Side-chain changes in a nanobody designed against RsfS

The target was the bacterial ribosomal silencing factor RsfS.

Target sequence: MHCLTTEKSHLAINSKERVQSCIDACHSRNALDVVALDISGLTTIADYFIICSGTSEIQMRAVAEAVEDVFDKEKLPCRREGTGKWLLVDGGDVIIHIFHEDTRRFYELEKLWADAKVMGD

Starting nanobody, numbered sequentially along the chain: QVQLQESGGGLVQAGGSLRLSCAASGSTSRLNRLGWYRQAPGKQRELVAVIVSKSTDYADSVKGRFTISRDNAKNTVYLQMDSLRPEDTAVYYCNALNLNSPPENYWGQGTQVTVSS

A model of the two together, with the target as the first chain:
Amino acid sequence: MHCLTTEKSHLAINSKERVQSCIDACHSRNALDVVALDISGLTTIADYFIICSGTSEIQMRAVAEAVEDVFDKEKLPCRREGTGKWLLVDGGDVIIHIFHEDTRRFYELEKLWADAKVMGD
Amino acid sequence: QVQLQESGGGLVQAGGSLRLSCAASGSTSRLNRLGWYRQAPGKQRELVAVIVSKSTDYADSVKGRFTISRDNAKNTVYLQMDSLRPEDTAVYYCNALNLNSPPENYWGQGTQVTVSS
């Protein structure tokens, strides 16, 4: 998504801090293998992916709630989507993928862009 | 709704080549991660190749022998398989995901590849 003005520039500056806050939120609910990828030069899907795992669907929902609180505290929109073994929280320029650990191993989303890792475990 | 249809499988001698095709139909505009998986008898389904935008990656066992590509005008993804080996024998499945909101995941029915020694 492109904000055509100075607002996009300000959001881009804060995005790294927001990525770190989302990583911290994931850890606060004991998410596993939290990884952040800067994909802004690689695709138009988003600027950042955060990928993490939970061991149960209940834990995965708790992780999603903690991530949503980061956006709520900053008064930014986000959307939780998905069910079961794959949830995401879509914050526009940052998308947080929350998998059950079996599903994460199966899809291996981060393998494609292993060199794009910027933060996380 | 999206439907994926694989074709191009068959029996081939070791060292030979096959090209698999996966035609996508329906509401395909959000699908942004396309790939091929395979499942050999008695084994779990495993990733073979993936493409997102222009980025590609491969399982170690097929690097240098297999090439994934796509033709957006035809909504088709291909797997060119060269230097085939008996251990490449498997059912090959096409997979398509949307990595944005809402997440989507589609599978084809599979096509058999059999490599004889």

All structures here were modeled, and every effect on binding is a prediction that has not been tested by experiment.

The first mutant carried Ser53Glu in the nanobody's CDR2, and predicted affinity rose. Serine had simply rested against Thr43, in a loop of the target. Glutamate lay along both Thr43 and Thr44, hydrogen bonding to their side chains and to the Thr44 backbone. A carboxylate is a good acceptor for threonine hydroxyls and backbone amides, which probably explains the gain. This mutant became the current lead.

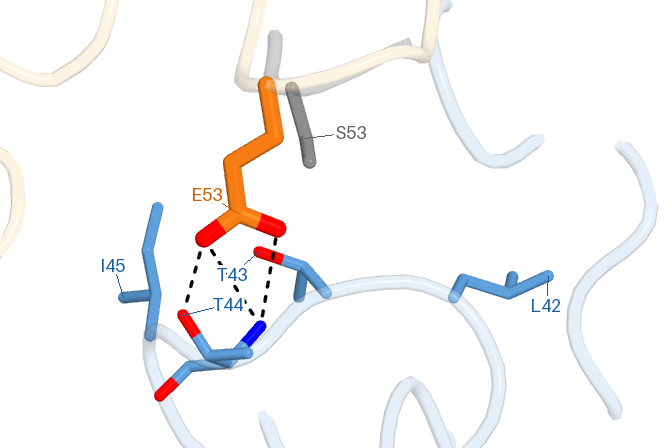
Ser53Glu beside target residues Leu42 to Ile45, with the old side chain in gray, the new one in orange and the target's residues in blue. Dashes in these pictures mark polar contacts in a single prediction; the text counts only contacts that most of the models share.

Val50Ile, also in CDR2, left predicted affinity essentially unchanged. Valine only grazed the target's Leu112, and isoleucine did the same. The extra carbon apparently found little to cover, so the current lead kept its valine.

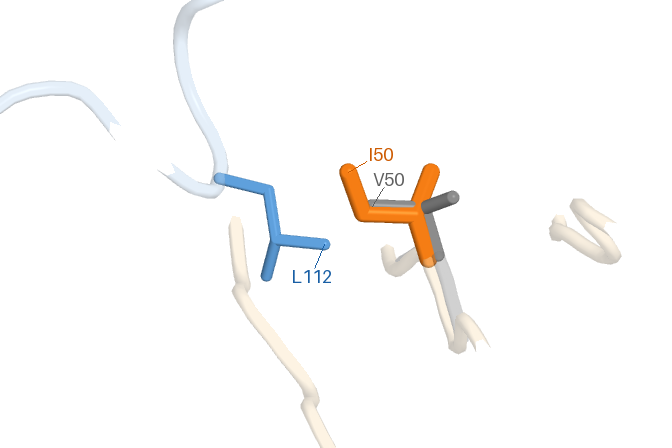
Val50Ile with the target's Leu112.

With Leu97Arg in CDR3, predicted affinity fell sharply. Leucine had sat against the target's aromatic Trp86 and Tyr107. Arginine still touched both and even added a hydrogen bond to Tyr107, but elsewhere the nanobody's Arg33 lost contact with target Leu109, and its Asn100 lost a hydrogen bond to the backbone of target Ile45. The likely lesson is that one new bond could not pay for placing a long, charged side chain in a spot suited to a compact, nonpolar one. Leucine stayed.

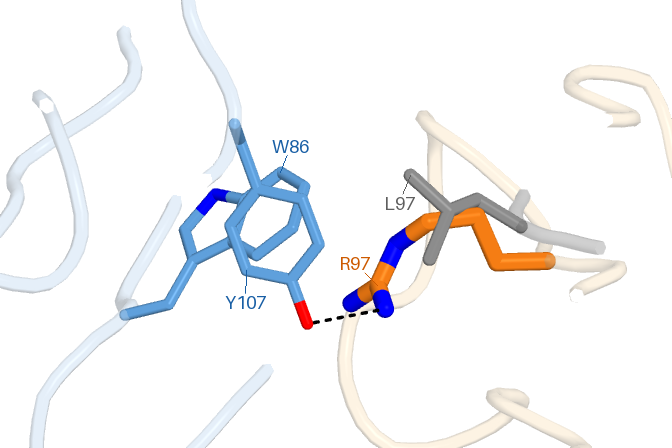
Leu97Arg with the target's Trp86 and Tyr107.

Glu53Gly returned to CDR2 and lowered predicted affinity. Glycine has no side chain to offer, and the position lost all steady contact with the target, including the hydrogen bonds to Thr43 and Thr44. This supported the idea that the glutamate side chain itself was useful, and it was retained.

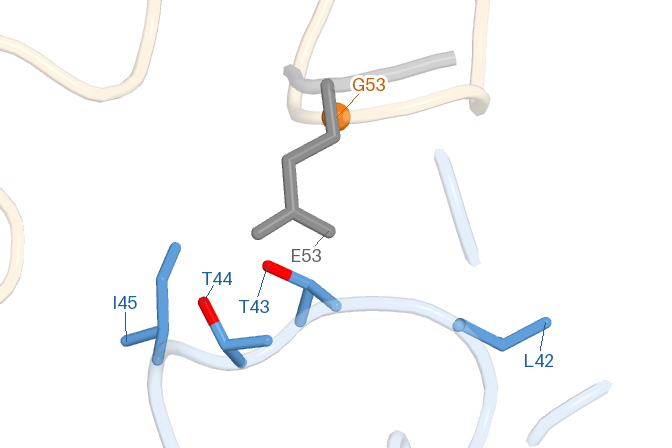
Glu53Gly beside target residues Leu42 to Ile45.

The next change was Pro102Lys in CDR3, and predicted affinity held about level. Proline had only brushed the target's Glu81. Lysine might have paired with that acid, but it remained just as marginal and formed no salt bridge. Opposite charges near each other do not necessarily engage, and the change was set aside.

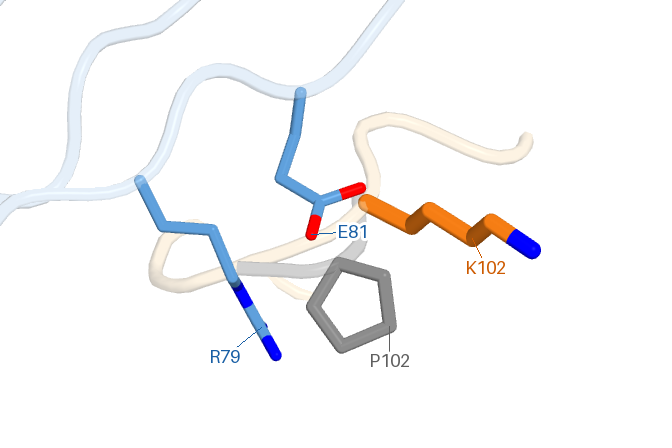
Pro102Lys with the target's Arg79 and Glu81.

Glu53Tyr brought a large fall in predicted affinity. Tyrosine leaned against the target's Thr43 but made none of glutamate's hydrogen bonds and lost the contact with Thr44. Although tyrosine has a hydroxyl, it sits at the far end of a rigid ring, which presumably could not present it to this loop. The current lead was unchanged.

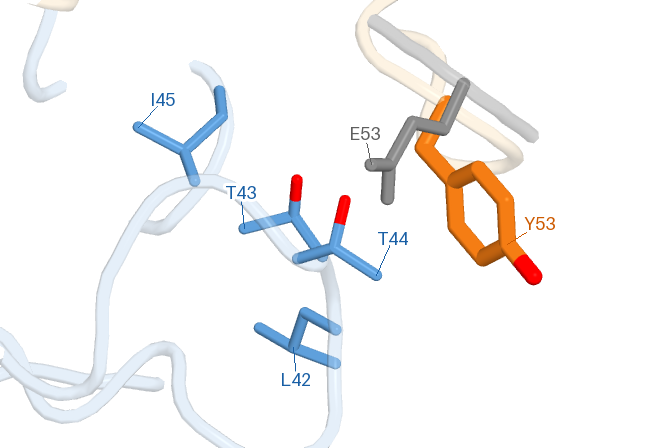
Glu53Tyr beside target residues Leu42 to Ile45.

When the same position received Glu53Leu, predicted affinity fell steeply. Leucine touched only the target's Thr43, and farther along CDR2 the backbone of Tyr58 lost its hydrogen bond to target Lys111. Both leucine and tyrosine fared worse than glycine, suggesting that covering this polar loop without bonding to it cost more than leaving it alone. Glutamate was kept.

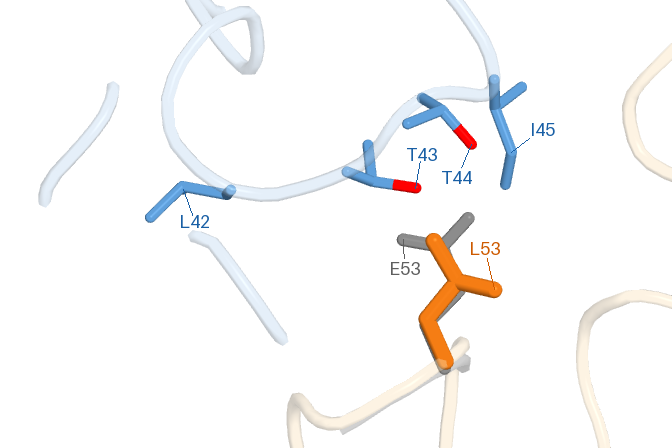
Glu53Leu beside target residues Leu42 to Ile45.

In CDR3, Asn100Arg raised predicted affinity. Asparagine had hydrogen bonded to the backbone of the target's Ile45 and lain against its Ile95. Arginine preserved both interactions, then added a salt bridge with target Asp90 and a hydrogen bond to the backbone of target Gly92. Its long arm and broad, positively charged tip seem well suited to a site offering an acid and backbone oxygens together. The mutant, now carrying Glu53 and Arg100, became the current lead.

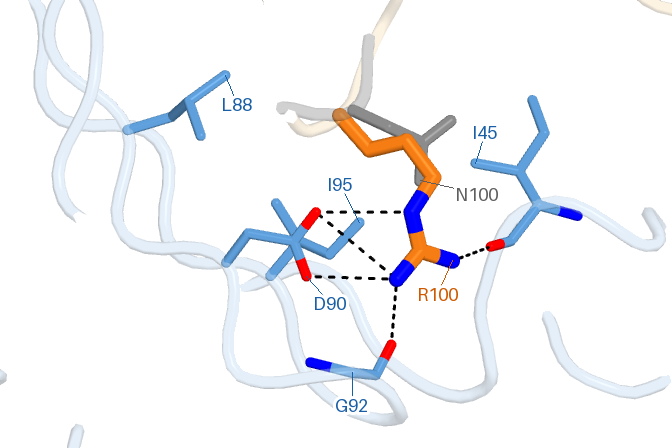
Asn100Arg with the target's Ile45, Leu88, Asp90, Gly92 and Ile95.

Asn95Tyr, at the base of CDR3, made no appreciable difference to predicted affinity. Asparagine had been at the very edge of contact with the target's Tyr107, and the larger tyrosine made no steady target contact at all. Other contacts shifted in both directions without an evident net effect, and the change was not carried forward.

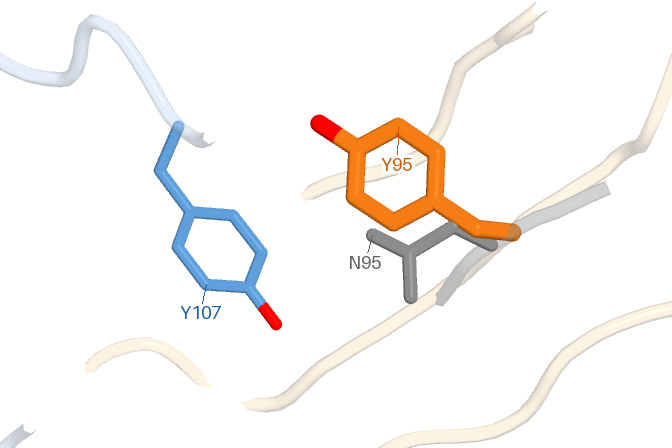
Asn95Tyr with the target's Tyr107.

After Asn105Ser, toward the other end of CDR3, predicted affinity stayed where it was. Asparagine had hydrogen bonded to the target's Tyr107, and serine did so too. One small polar residue could apparently stand in for another here, so the current lead kept Asn105.

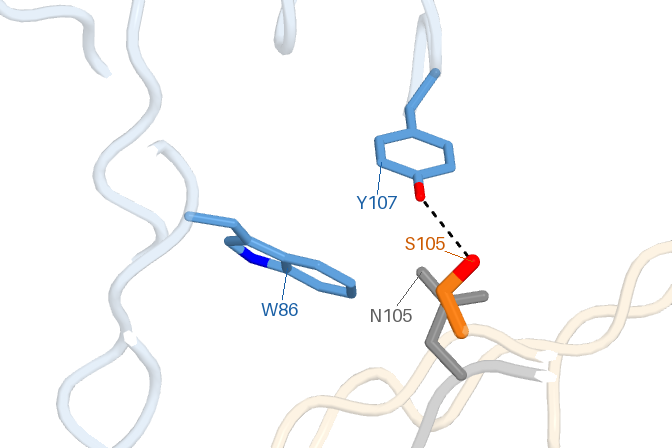
Asn105Ser with the target's Trp86 and Tyr107.

The CDR3 change Pro103Asp produced a rise in predicted affinity. Proline had rested on the target's Glu81. Aspartate instead settled against the target's Gly82 and Thr83, hydrogen bonding to both the side chain and the backbone of Thr83. Meanwhile the nanobody's neighboring Pro102 came into contact with target Glu81, Gly82 and Trp86. As at position 53, a carboxylate had found a threonine in a loop, although the gain may also have reflected the resettling of CDR3 once a rigid proline was removed. Asp103 joined Glu53 and Arg100 in the current lead.

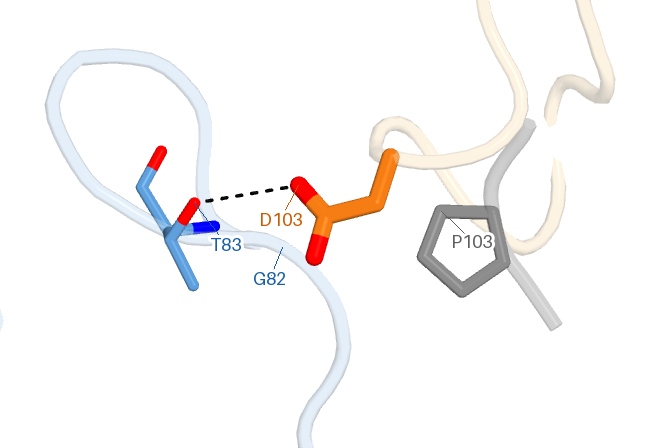
Pro103Asp with the target's Gly82 and Thr83, shown with the old binder superimposed on the new pose.

Thr56Lys in CDR2 had no clear effect on predicted affinity. Threonine and lysine each made only glancing contact with the target's Leu112, and nothing else at the interface changed. The position seemed too peripheral for the added length or charge to matter, and threonine remained.

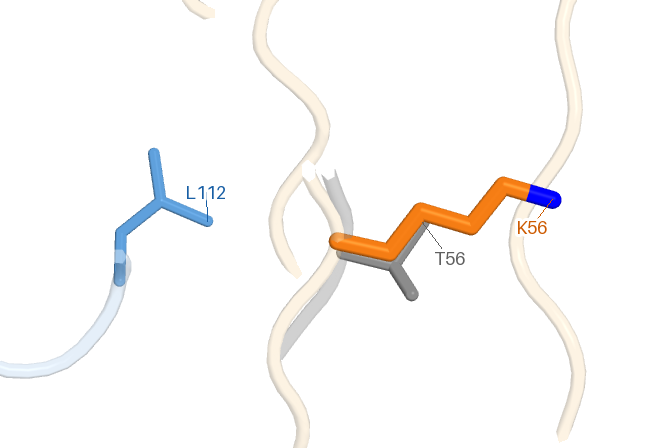
Thr56Lys with the target's Leu112.

One residue earlier, Ser55Val left predicted affinity much the same. Serine already lay against the target's Leu112, and valine reproduced that contact without adding another. A nonpolar side chain looks like a natural partner for leucine, but it brought no evident benefit here and was not adopted.

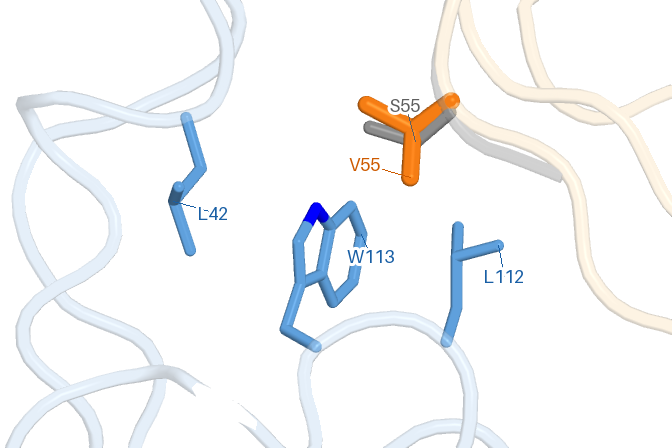
Ser55Val with the target's Leu42, Leu112 and Trp113.

With Ser55Ile, predicted affinity was again steady. Isoleucine kept serine's contact with the target's Leu112 and also reached its Leu42, while the nanobody's Val52 lost contact with target Trp113. The gain and loss may have canceled, or this position may simply have contributed little with any of the side chains tried. Serine stayed in the current lead.

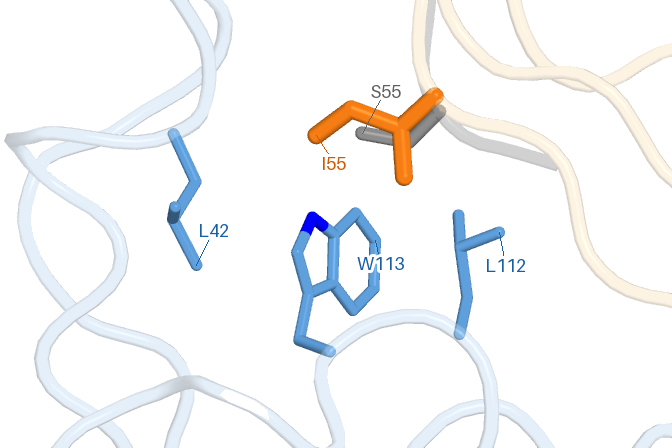
Ser55Ile with the target's Leu42, Leu112 and Trp113.

Ser101Asn in CDR3 neither raised nor lowered predicted affinity noticeably. Serine had skimmed the target's Glu81 and Leu88. Asparagine made firmer contact with Glu81 but formed no hydrogen bond to it, and mere closeness to a charged residue was probably worth little. The change was dropped.

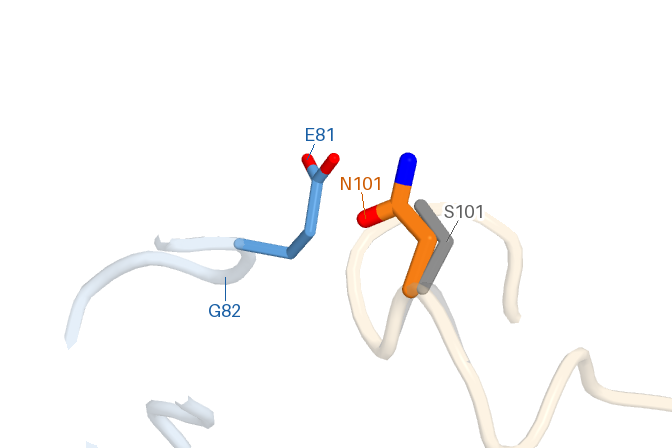
Ser101Asn with the target's Glu81 and Gly82.

For Ala59Glu, at the end of CDR2, predicted affinity was unmoved. Neither alanine nor glutamate held any steady contact with the target. In particular, the new acid did not pair with the target's Lys111, which already had a salt bridge to the nanobody's Asp57. Alanine was retained.

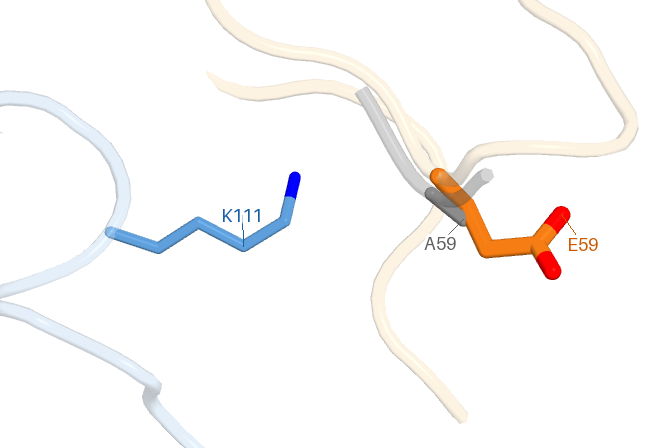
Ala59Glu with the target's Lys111.

Leu99Arg in CDR3 caused predicted affinity to fall markedly. Leucine had nestled among the target's Phe49, Trp86 and Leu109. Arginine kept Phe49 and Leu109, traded Trp86 for Trp113, and hydrogen bonded through its backbone to target His97, but its charge found no acidic partner. Burying an unpaired charge among nonpolar residues is costly and was the likely problem. Other parts of the nanobody also loosened: Asp103 lost its contact with target Gly82 and its bond to the Thr83 backbone, and Glu53 sat less snugly against target Thr44. The current lead kept Leu99.

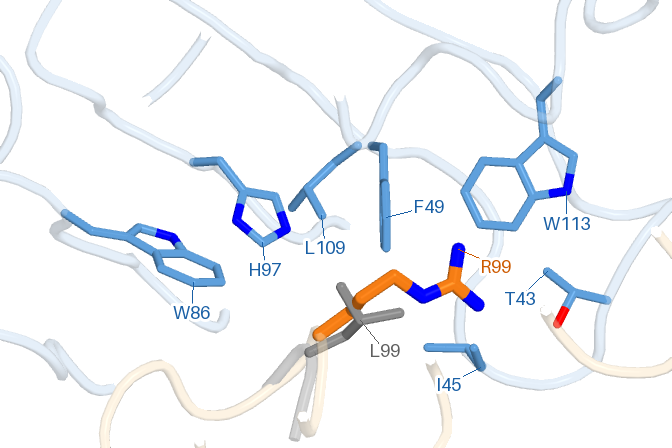
Leu99Arg with the target's Thr43, Ile45, Phe49, Trp86, His97, Leu109 and Trp113.

Asn105Lys in CDR3 gave about the same predicted affinity as the current lead. Lysine gave up asparagine's hydrogen bond to the target's Tyr107 and only brushed that residue. Elsewhere, the nanobody's Ser55 gained a hydrogen bond to target Trp113, while its Arg33 lost contact with target Leu109. Taken with the serine mutant, this suggested that the bond from position 105 was dispensable or easily compensated. Asparagine remained.

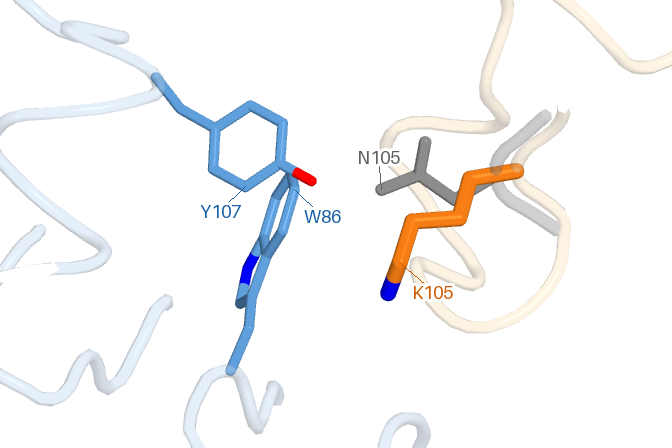
Asn105Lys with the target's Trp86 and Tyr107.

With Val52Ile in CDR2, predicted affinity showed no real change. Both side chains fitted against the target's Leu112 and Trp113, although the nanobody's Arg33 lost its contact with target Leu109 in the mutant. Valine apparently covered this nonpolar patch well enough already, and it was kept.

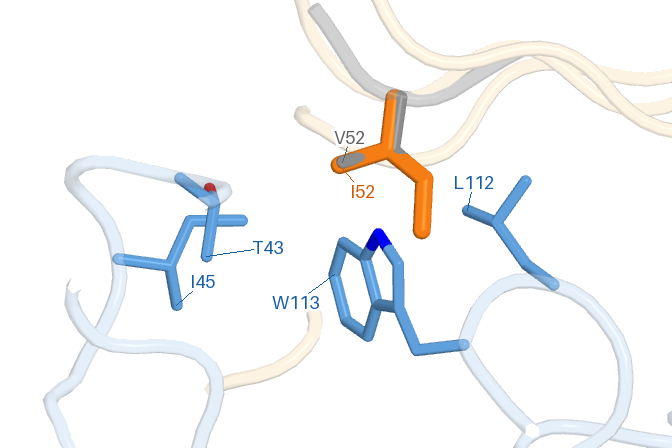
Val52Ile with the target's Thr43, Ile45, Leu112 and Trp113.

The best design overall combined Ser53Glu, Asn100Arg and Pro103Asp. Its predicted affinity was far above that of the starting nanobody, and its interface was modeled with confidence.

Final sequence: QVQLQESGGGLVQAGGSLRLSCAASGSTSRLNRLGWYRQAPGKQRELVAVIVEKSTDYADSVKGRFTISRDNAKNTVYLQMDSLRPEDTAVYYCNALNLRSPDENYWGQGTQVTVSS

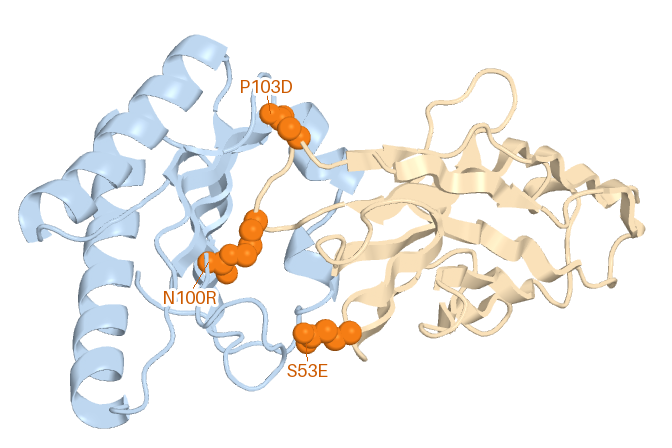
The whole final complex, with the target in pale blue, the nanobody in pale orange and the side chains that differ from the start as orange spheres.

Taken together, the predictions favored a binder that meets the nonpolar parts of RsfS with nonpolar side chains and its nearby loops with well-placed polar ones. In the nanobody, Leu97 covered target Trp86 and Tyr107, Leu99 filled the space by target Phe49, Trp86 and Leu109, and either valine or isoleucine at position 52 suited target Leu112 and Trp113. Around these, the favored residues were glutamate at 53 for the target's Thr43 and Thr44, aspartate at 103 for its Thr83, and arginine at 100 for its Asp90 and the backbone of Ile45 and Gly92. Each of these charged side chains had specific partners within reach.

Other contacts were present from start to finish but were never varied, so their importance remained unknown. The nanobody's framework residues Tyr37, Arg45 and Trp107 surrounded target Phe106, its Asn32 touched target Ile45, its Arg33 bonded to the backbone of target Tyr107, and its Asp57 and Tyr58 engaged target Lys111.

The changes tried at nanobody positions 50, 55, 56, 59, 95, 101, 102 and 105 made little difference, so extra bulk or charge without a new partner offered no predicted advantage. What the predictions argued against was arginine in place of the leucines at 97 and 99, and any residue at 53 that gave up the hydrogen bonds to the target's threonines, above all a bulky one such as leucine or tyrosine.